# Designing a minibinder against UPF0235 protein A3G31_00635

The target is the bacterial UPF0235 protein A3G31_00635, or possibly one domain of it.

Target sequence: MQKTLLKIKVTPRSSKNEVKELSDGVLRIRLTSPPTEGKANEHLVKFLAEIFNIKKSDIRIVSGFKSREKLVEISAKSIQIPTIKKV

Its site spans several strands, a helix and nearby loops, with hydrophobic side chains bordered by charged ones. The binder is a helical, 92-residue miniprotein.

Starting binder: MSEEEIDRKVRNNFLLFFLITGRPPPKDLEEARRYVREDRRRFKEFMRKAYSFSPEEERIMERIVDRKFDRVVREGSGSPEELMEAQVRVFQ

The two are predicted to dock like this:
């Protein structure tokens, strides 16, 4: 089992749930949820589970519970990613 | 959204998709080829769920993904490892 840490920036009160951008190691996500801590976090976990087709139990917010900037851990079955041969 | 922007989103998101939704190393080339065929479909679905594409943008995204996976199949023809490495290389 492998764990992946994602830096996520959330924009609540959006018209739809969507990934806005993945750049500079940050996944920027728009959510329809109100900005309240519990609802935004619940919506985030639900959205991530849906787009990656994984269980909500595989997703854990590690830090940033009250912040738009969150660190999220995903427990996924590992595949060994081939090492890119050095030039 | 322009085709160049869609291509960039495809490239940037593939590694993330692969890391999170990956599977055990394939046992042989046949299994590796099956993974690649399934990942073509699964990655398109991921992109459709993650981004709000217009119908035209969705067609462009799917064409880009198909062209990249066709290249993966061409470049990764020697072994399961080569096929998996081609996926990483092609989406760079």
């Amino acid at each position: 089992m492998q764990k992946t840490l994602l830096k996520i920036k959330v924009t609540p009160r959006s018209s739809k749930n969507e990934v806005k951008e993945l750049s500079d190691g940050v996944l920027r996500i728009r959510l329809t949820s109100p900005p309240t801590e519990g609802k935004a976090n619940e919506h985030l976990v639900k959205f991530l589970a849906e787009i990656f087709n994984i269980k909500k139990s595989d997703i854990r917010i590690v830090s940033g519970f009250k912040s738009r900037e969150k660190l999220v851990e995903i427990s996924a079955k590992s595949i060994q990613i081939p090492t890119i041969k050095k030039v | 959204m322009s085709e160049e922007e869609i291509d960039r989103k495809v490239r940037n998101n593939f590694l993330l998709f692969f890391l999170i939704t990956g599977r055990p190393p394939p046992k042989d080339l046949e299994e590796a080829r099956r993974y690649v065929r399934e990942d073509r479909r699964r990655f398109k679905e991921f992109m459709r769920k993650a981004y709000s594409f217009s119908p035209e943008e969705e067609r462009i995204m799917e064409r880009i993904v198909d062209r990249k996976f066709d290249r993966v199949v061409r470049e990764g023809s020697g072994s399961p490892e080569e096929l998996m490495e081609a996926q990483v290389r092609v989406f760079q």

All structures here are modelled, and every effect on binding is calculated rather than measured. Each design mutates the parent, the best binder so far, and is compared with it. Mutated residues always belong to the binder.

Design 1. Phe18Met replaces a first-helix ring resting on target Ile81. The binder with this mutation is predicted to underperform the parent badly. It has no reliable docked position, perhaps because this parent depends on the ring to steady it.

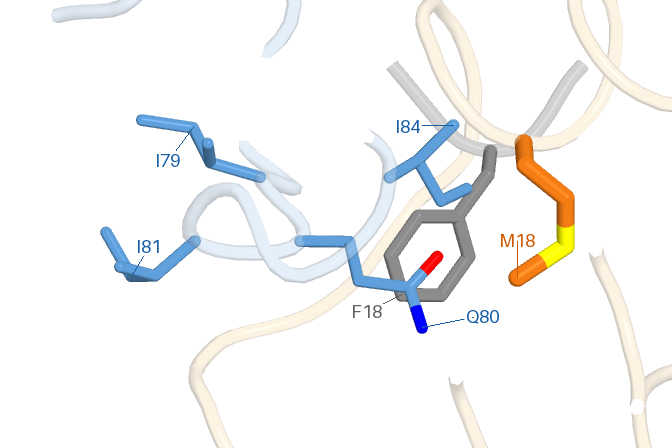
Phe18Met near target Ile79, Gln80, Ile81 and Ile84, with the old side chain gray, the new one orange and target residues blue. Dashes in these pictures mark polar contacts in a single prediction; the text goes by what most predictions agree on, which may be fewer bonds.

Design 2. Phe18Ile, Phe46Leu and Glu85Ala alter residues touching, respectively, target Ile81, the Ile51–Phe52 pair and Pro82. Carrying these, the binder is expected to bind far worse than the parent. Its placement is uncertain. Losing two aromatic rings may cost too much hydrophobic contact.

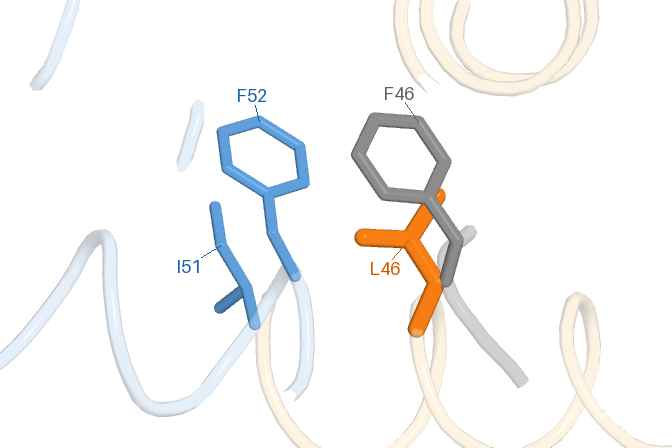
Phe46Leu beside target Ile51 and Phe52.

Design 3. Asn12Arg and Leu19Ala change first-helix residues that graze target Leu22 and Ala76, respectively; Lys68Tyr changes one with no lasting target contact. Relative to the parent, they make the predicted interaction stronger. Arg12 forms a salt bridge with target Glu21, Ala19 brushes target Thr4, Ala76, Ser78 and Ile81, and Tyr68 stays clear. The new charge pair is a plausible cause, though not isolated. This becomes the parent.

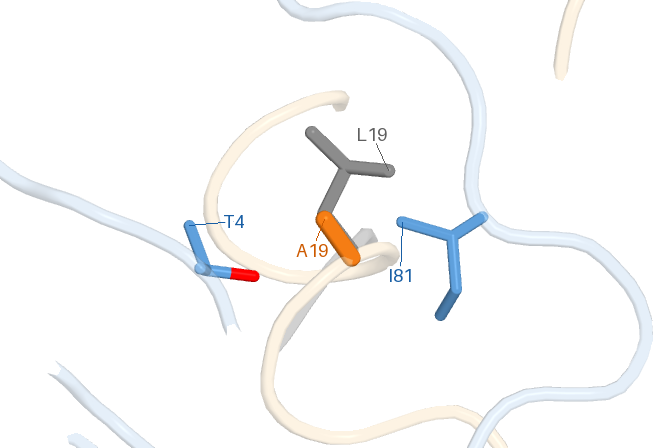
Leu19Ala near target Thr4 and Ile81.

Design 4. Gly22Ala and Arg23Gln alter a loop skimming target Lys77 and Ser78, while Phe46Lys replaces the second-helix ring against target Ile51 and Phe52. This mutant looks like a large step backward in predicted binding. No dependable complex emerges. A charge probably suits that hydrophobic pair poorly, though the loop may also suffer.

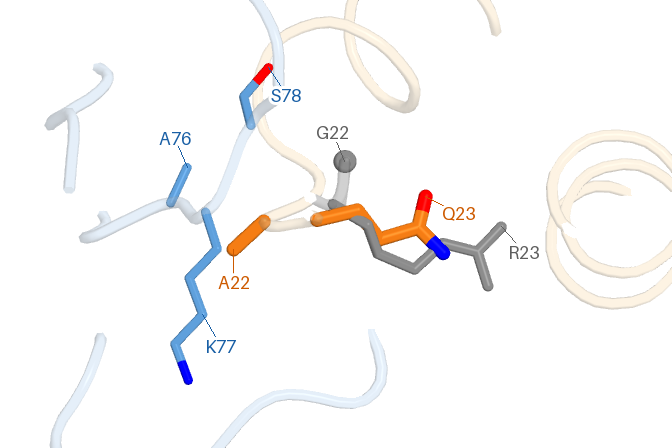
Arg23Gln and Gly22Ala, overlaid on the parent's pose, near target Ala76, Lys77 and Ser78.

Design 5. Lys9Arg changes a first-helix residue salt-bridged to target Glu21. The binder with it is predicted to fall far short of the parent. Arg9 loses the bridge and only grazes target Val19 and Lys20, while binder Ala50 loses its contact with target Ile51. Charge alone is apparently insufficient: arginine's longer side chain and broad tip may not fit here.

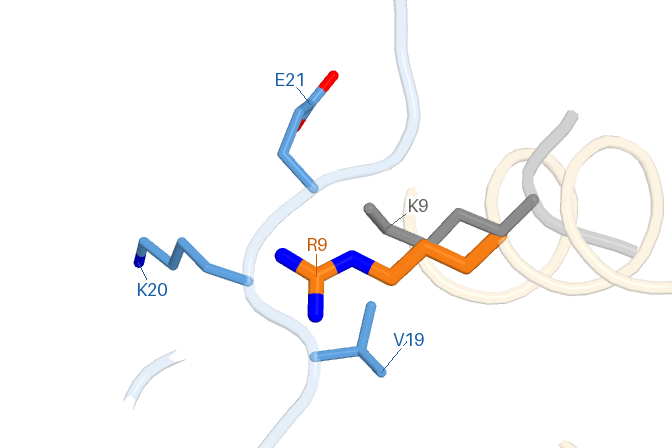
Lys9Arg beside target Val19, Lys20 and Glu21.

Design 6. Phe18Leu and Pro25Ile replace residues lying against target Pro82 and Ile79, respectively. Ala50Val changes one that nestles against target Val19 and Ile51 and shares a backbone hydrogen bond with Val19. Carrying all three, the binder has far worse predicted binding and no trustworthy pose. Branched valine may crowd that close backbone approach.

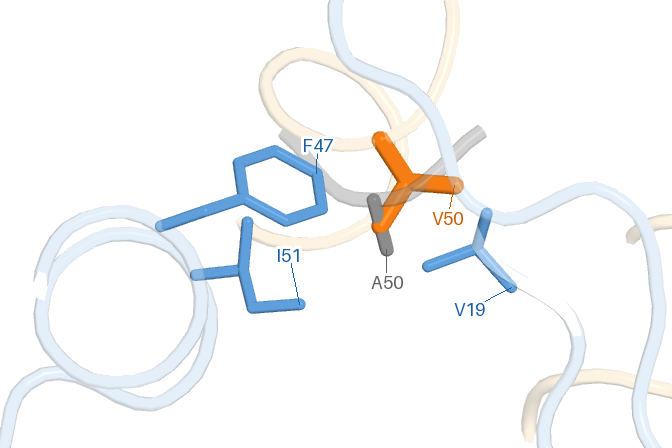
Ala50Val among target Val19, Phe47 and Ile51.

Design 7. Ile20Trp enlarges a first-helix residue seated among target Thr4, Phe52 and Ile74. Phe46Leu again replaces the ring on target Ile51 and Phe52, and Lys49Asn shortens a residue touching target Glu50 and Ile51 and hydrogen-bonded to Glu50's backbone. They make the modelled interaction far weaker, with docking unresolved. Tryptophan may overfill its pocket while the other two give up contact.

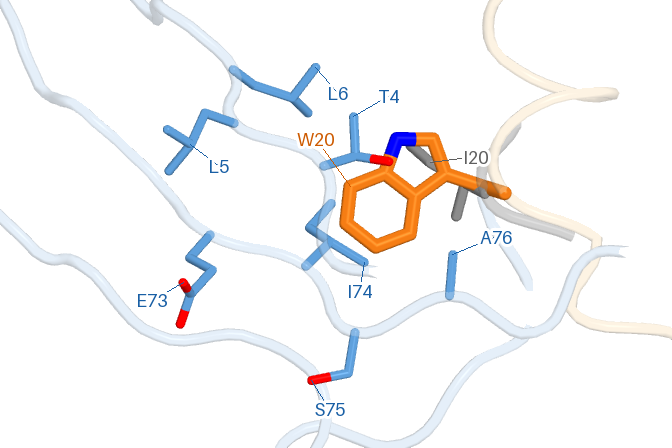
Ile20Trp, overlaid on the parent's pose, near target Thr4, Leu6 and Ile74.

Design 8. Arg12Ala removes a side chain paired with target Glu21, Ile20Leu reshapes the one among target Thr4, Phe52 and Ile74, and Arg23Gln alters one skimming target Lys77 to Ile79. By prediction, this mutant is a major step backward. It cannot be placed reliably. Alanine cannot form the salt bridge, and leucine's different branching could add to the cost.

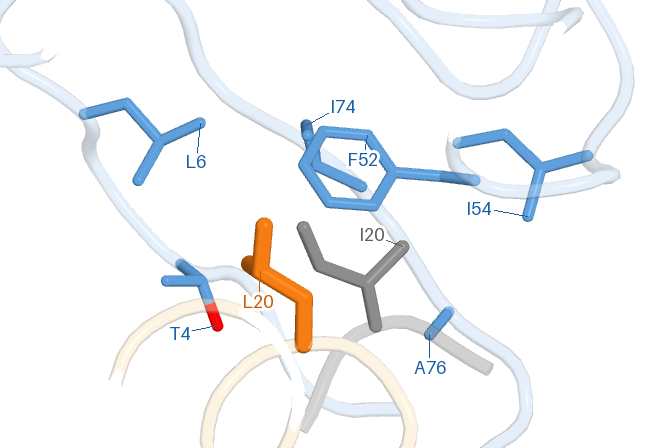
Ile20Leu among target Thr4, Leu6, Phe52 and Ile74.

Design 9. Phe18Met returns, in a parent whose ring rests on target Pro82. The binder with it is predicted to roughly match the parent, which is retained. Met18 makes no persistent target contact. Compare design 1: a mutation's effect depends on its background, and the Arg12 salt bridge may now make the ring dispensable.

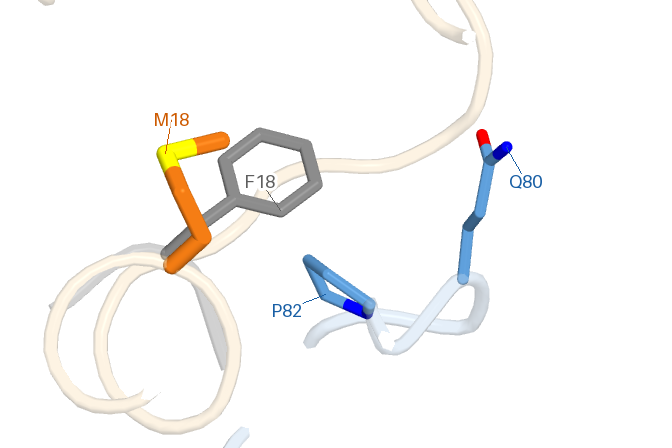
Phe18Met near target Gln80 and Pro82.

Design 10. Arg12Ala, Gly22Ala and Phe46Asn replace, respectively, a partner of target Glu21, a glycine brushing target Lys77 and Ser78, and the ring on target Ile51 and Phe52. Carrying them, the binder is expected to bind much worse, and its position is undetermined. Giving up both a salt bridge and a hydrophobic contact could explain this.

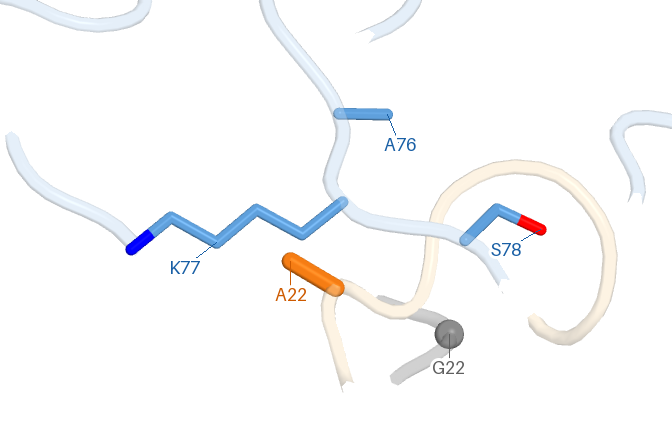
Gly22Ala, overlaid on the parent's pose, near target Ala76, Lys77 and Ser78.

Design 11. Leu16Ala trims a first-helix residue pressed against target Leu6 and Phe52. Pro25Ile and Tyr51Phe change loop residues touching target Ile79 and Val19, respectively. Relative to the parent, the computed interaction is far weaker, with no convincing arrangement. Alanine may leave a hydrophobic gap, although losing proline could also loosen the loop.

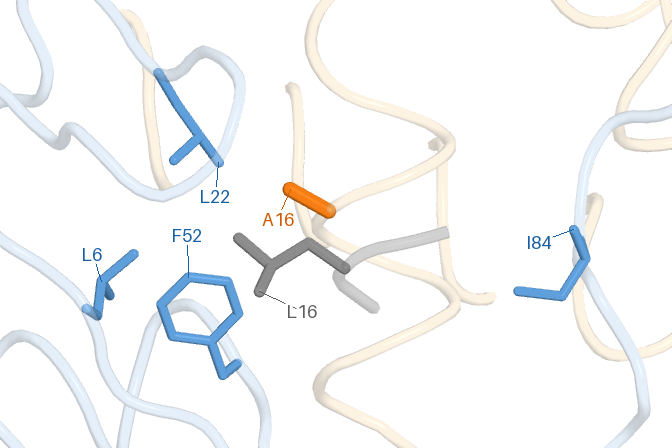
Leu16Ala near target Leu6, Leu22, Phe52 and Ile84.

Design 12. Asn13Ser shortens a first-helix residue in slight contact with target Leu22. The mutant looks like an improvement in predicted binding. Ser13 still only grazes Leu22, but binder Arg12 now lies against that residue and hydrogen-bonds to its backbone. The benefit seems indirect, with asparagine's removal letting a neighbor settle. This becomes the parent.

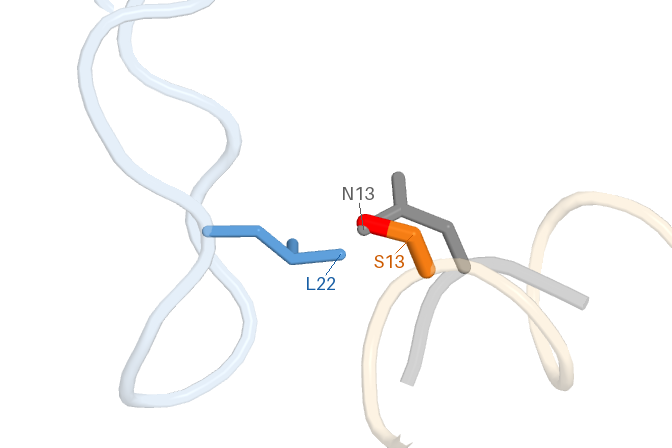
Asn13Ser beside target Leu22.

Design 13. Three loop residues change: Gly22Leu has no lasting contact to lose, Pro24Tyr replaces a residue skimming target Ser78 and Gln80, and Tyr51Ser removes a ring on target Val19. The binder with these is predicted to underperform the parent severely, and lacks a credible pose. Replacing glycine and proline may distort their loop, while serine offers Val19 little cover.

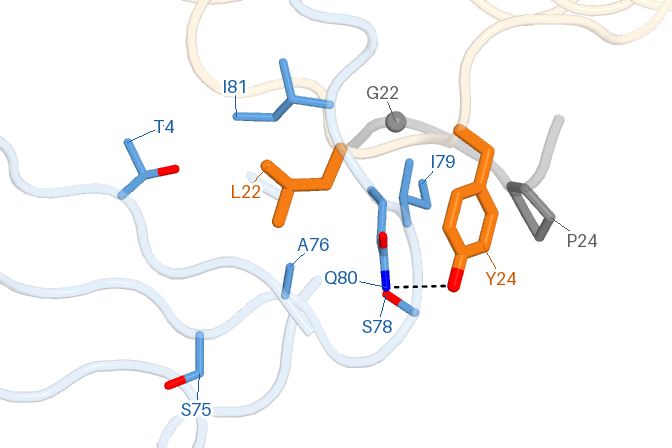
Gly22Leu and Pro24Tyr near target Thr4 and Ser75, Ala76 and Ser78 to Ile81.

Design 14. Phe18Met replaces the ring on target Pro82, Glu45Arg reverses a second-helix charge with no stable target contact, and Val88Leu changes a residue grazing target Ile84. Carrying these, the binder is predicted to bind better than the parent. The pose shifts, and neither Met18 nor Leu88 holds a target contact. Arg45 hydrogen-bonds to target Glu50's backbone and rests on target Asn53, while binder Lys49 gains a salt bridge with Glu50. Binder Glu5 no longer sits near the like-charged target Glu21, and binder Pro25 leaves target Gln80. Better charge matching probably helps, though Arg45 is not tested alone. All three mutations enter the parent.

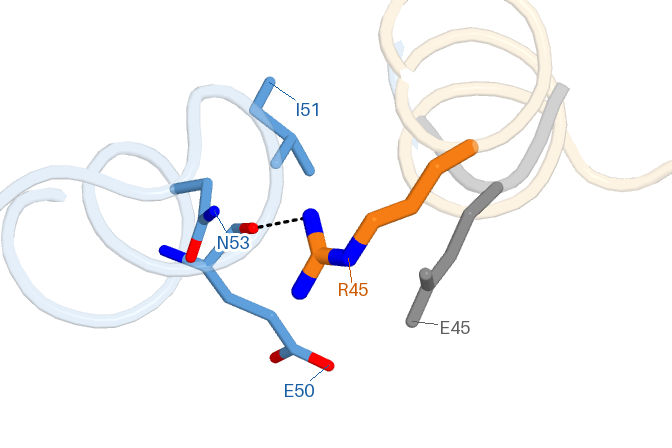
Glu45Arg beside target Glu50, Ile51 and Asn53.

Design 15. Arg12Lys changes the residue bonded to target Glu21 and Leu22, Ile20His the one among target Thr4, Leu6, Phe52 and Ile74, and Ala50Lys the one against target Val19 and Ile51. They make the predicted interaction much weaker and leave the docking uncertain. Polar histidine and long, charged lysine probably suit the hydrophobic contacts at 20 and 50 poorly.

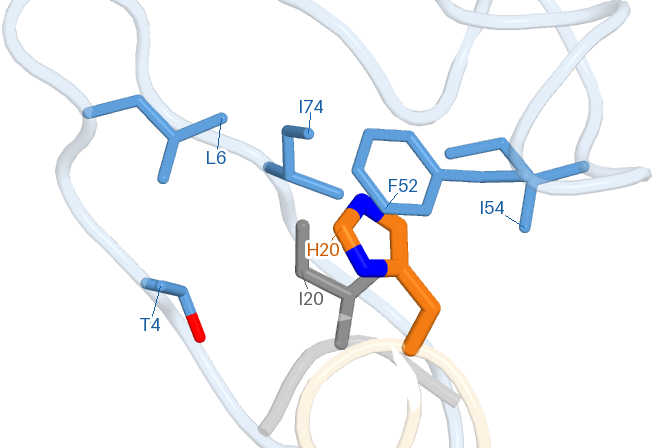
Ile20His, overlaid on the parent's pose, among target Thr4, Leu6, Phe52 and Ile74.

Design 16. Arg23Glu changes a residue brushing target Ile79, Arg37Trp one away from the target, and Phe46Ser the ring on target Ile51 and Phe52. The mutant looks like a big step backward in modelled binding. Glu23 makes a backbone hydrogen bond to target Gln80, Ser46 bonds to target Ile51's backbone, and Trp37 stays clear. Target Phe52 gains binder Phe17 but loses binder Leu16. The new hydrogen bonds apparently cannot repay the lost hydrophobic contact.

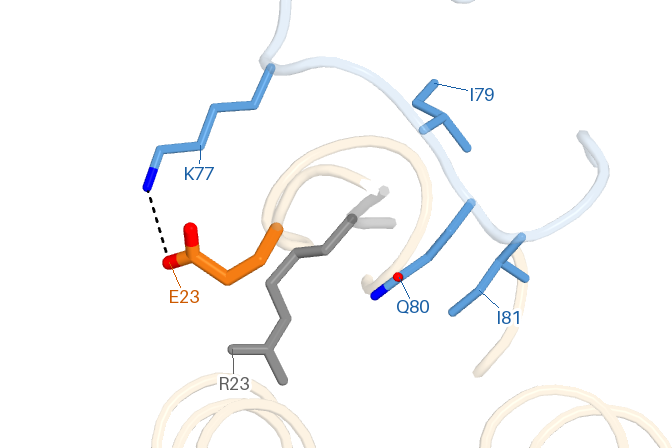
Arg23Glu near target Lys77, Ile79, Gln80 and Ile81.

Design 17. Ser13Val changes the residue grazing target Leu22, Arg34Pro a second-helix residue off the interface, and Tyr51Phe the ring on target Val19. The binder with these is expected to perform about like the parent, which stays. Val13 sits against Leu22, Pro34 makes no lasting target contact, and Phe51 keeps Val19. Tyrosine's hydroxyl seems unnecessary, and position 13 appears to accept either small side chain.

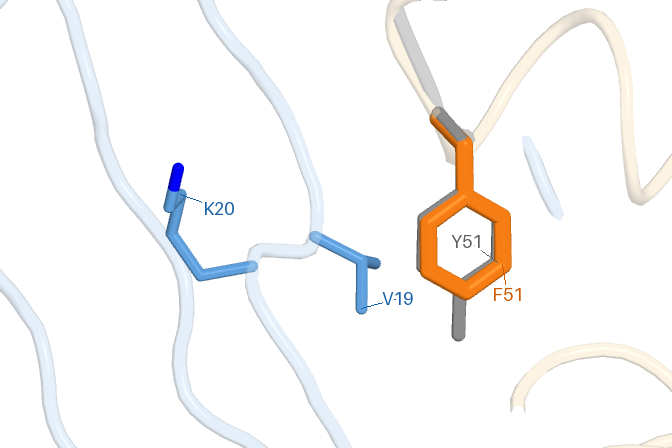
Tyr51Phe near target Val19 and Lys20, with the old binder overlaid on the new pose.

Design 18. Ile20Ala shrinks the residue among target Thr4, Leu6, Phe52 and Ile74. Arg23Met changes one skimming target Ile79, and Glu30Asp one without steady target contact. Carrying them, the binder is predicted to bind worse than the parent. The pose moves: Ala20 keeps only Phe52 and Ile74, Met23 brushes target Ser78 to Gln80, and Asp30 stays clear. Binder Leu15 and Leu88 reach target Ile84 and Ile81, respectively, but probably cannot offset the underfilled pocket.

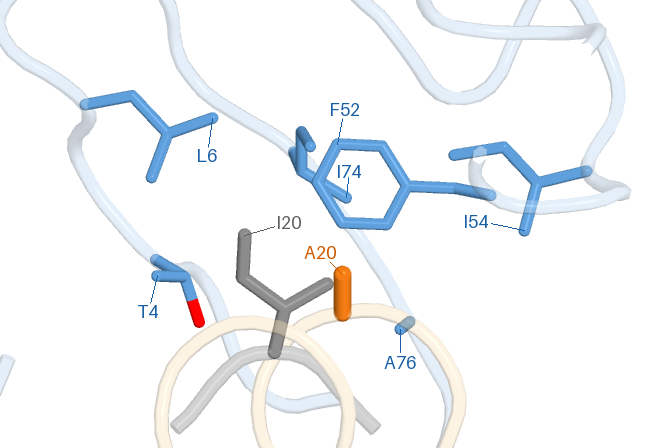
Ile20Ala among target Thr4, Leu6, Phe52 and Ile74.

Design 19. Arg34Ile changes a residue off the interface, Phe46Leu the ring on target Ile51 and Phe52, and Ser52Glu a loop residue touching target Lys16 and Glu18 and hydrogen-bonded to the latter. Relative to the parent, the predicted interaction is far weaker, and no reliable pose results. Glutamate may repel target Glu18, compounding the loss of the ring.

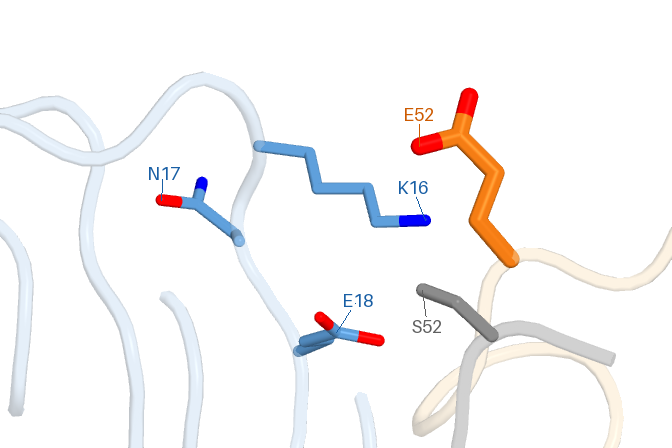
Ser52Glu beside target Lys16, Asn17 and Glu18.

The best binder is design 14, carrying Asn12Arg, Asn13Ser, Phe18Met, Leu19Ala, Glu45Arg, Lys68Tyr and Val88Leu. Its interface is modelled with confidence, and its predicted binding is far better than the starting binder's.

Final binder: MSEEEIDRKVRRSFLLFMAITGRPPPKDLEEARRYVREDRRRFKRFMRKAYSFSPEEERIMERIVDRYFDRVVREGSGSPEELMEAQLRVFQ

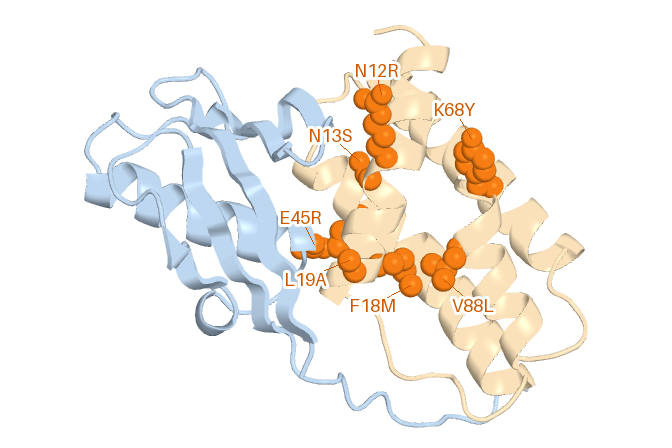
The final complex, with the target pale blue, the binder pale orange and side chains that differ from the start as orange spheres.

The predictions favor a hydrophobic center around target Phe52, built from binder Leu16, Ile20, Thr21 and Phe46. Isoleucine at 20 and phenylalanine at 46 look worth keeping: every design replacing either fares worse, although always alongside other mutations. Small residues suit the close backbone approaches, binder Ala19 to target Thr4 and binder Ala50 to target Val19. A ring at binder 51 covers Val19, and binder Ser52 hydrogen-bonds to target Glu18.

Around this center, the predictions favor positive side chains near the target's acids: binder Lys9 and Arg12 at Glu21, with a small neighbor at 13, and binder Arg45 and Lys49 at Glu50. They argue against arginine at binder position 9 and, less directly, against shrinking Leu16, adding bulk at 22 or 50, placing polar groups in the hydrophobic center, or putting an acid beside target Glu18.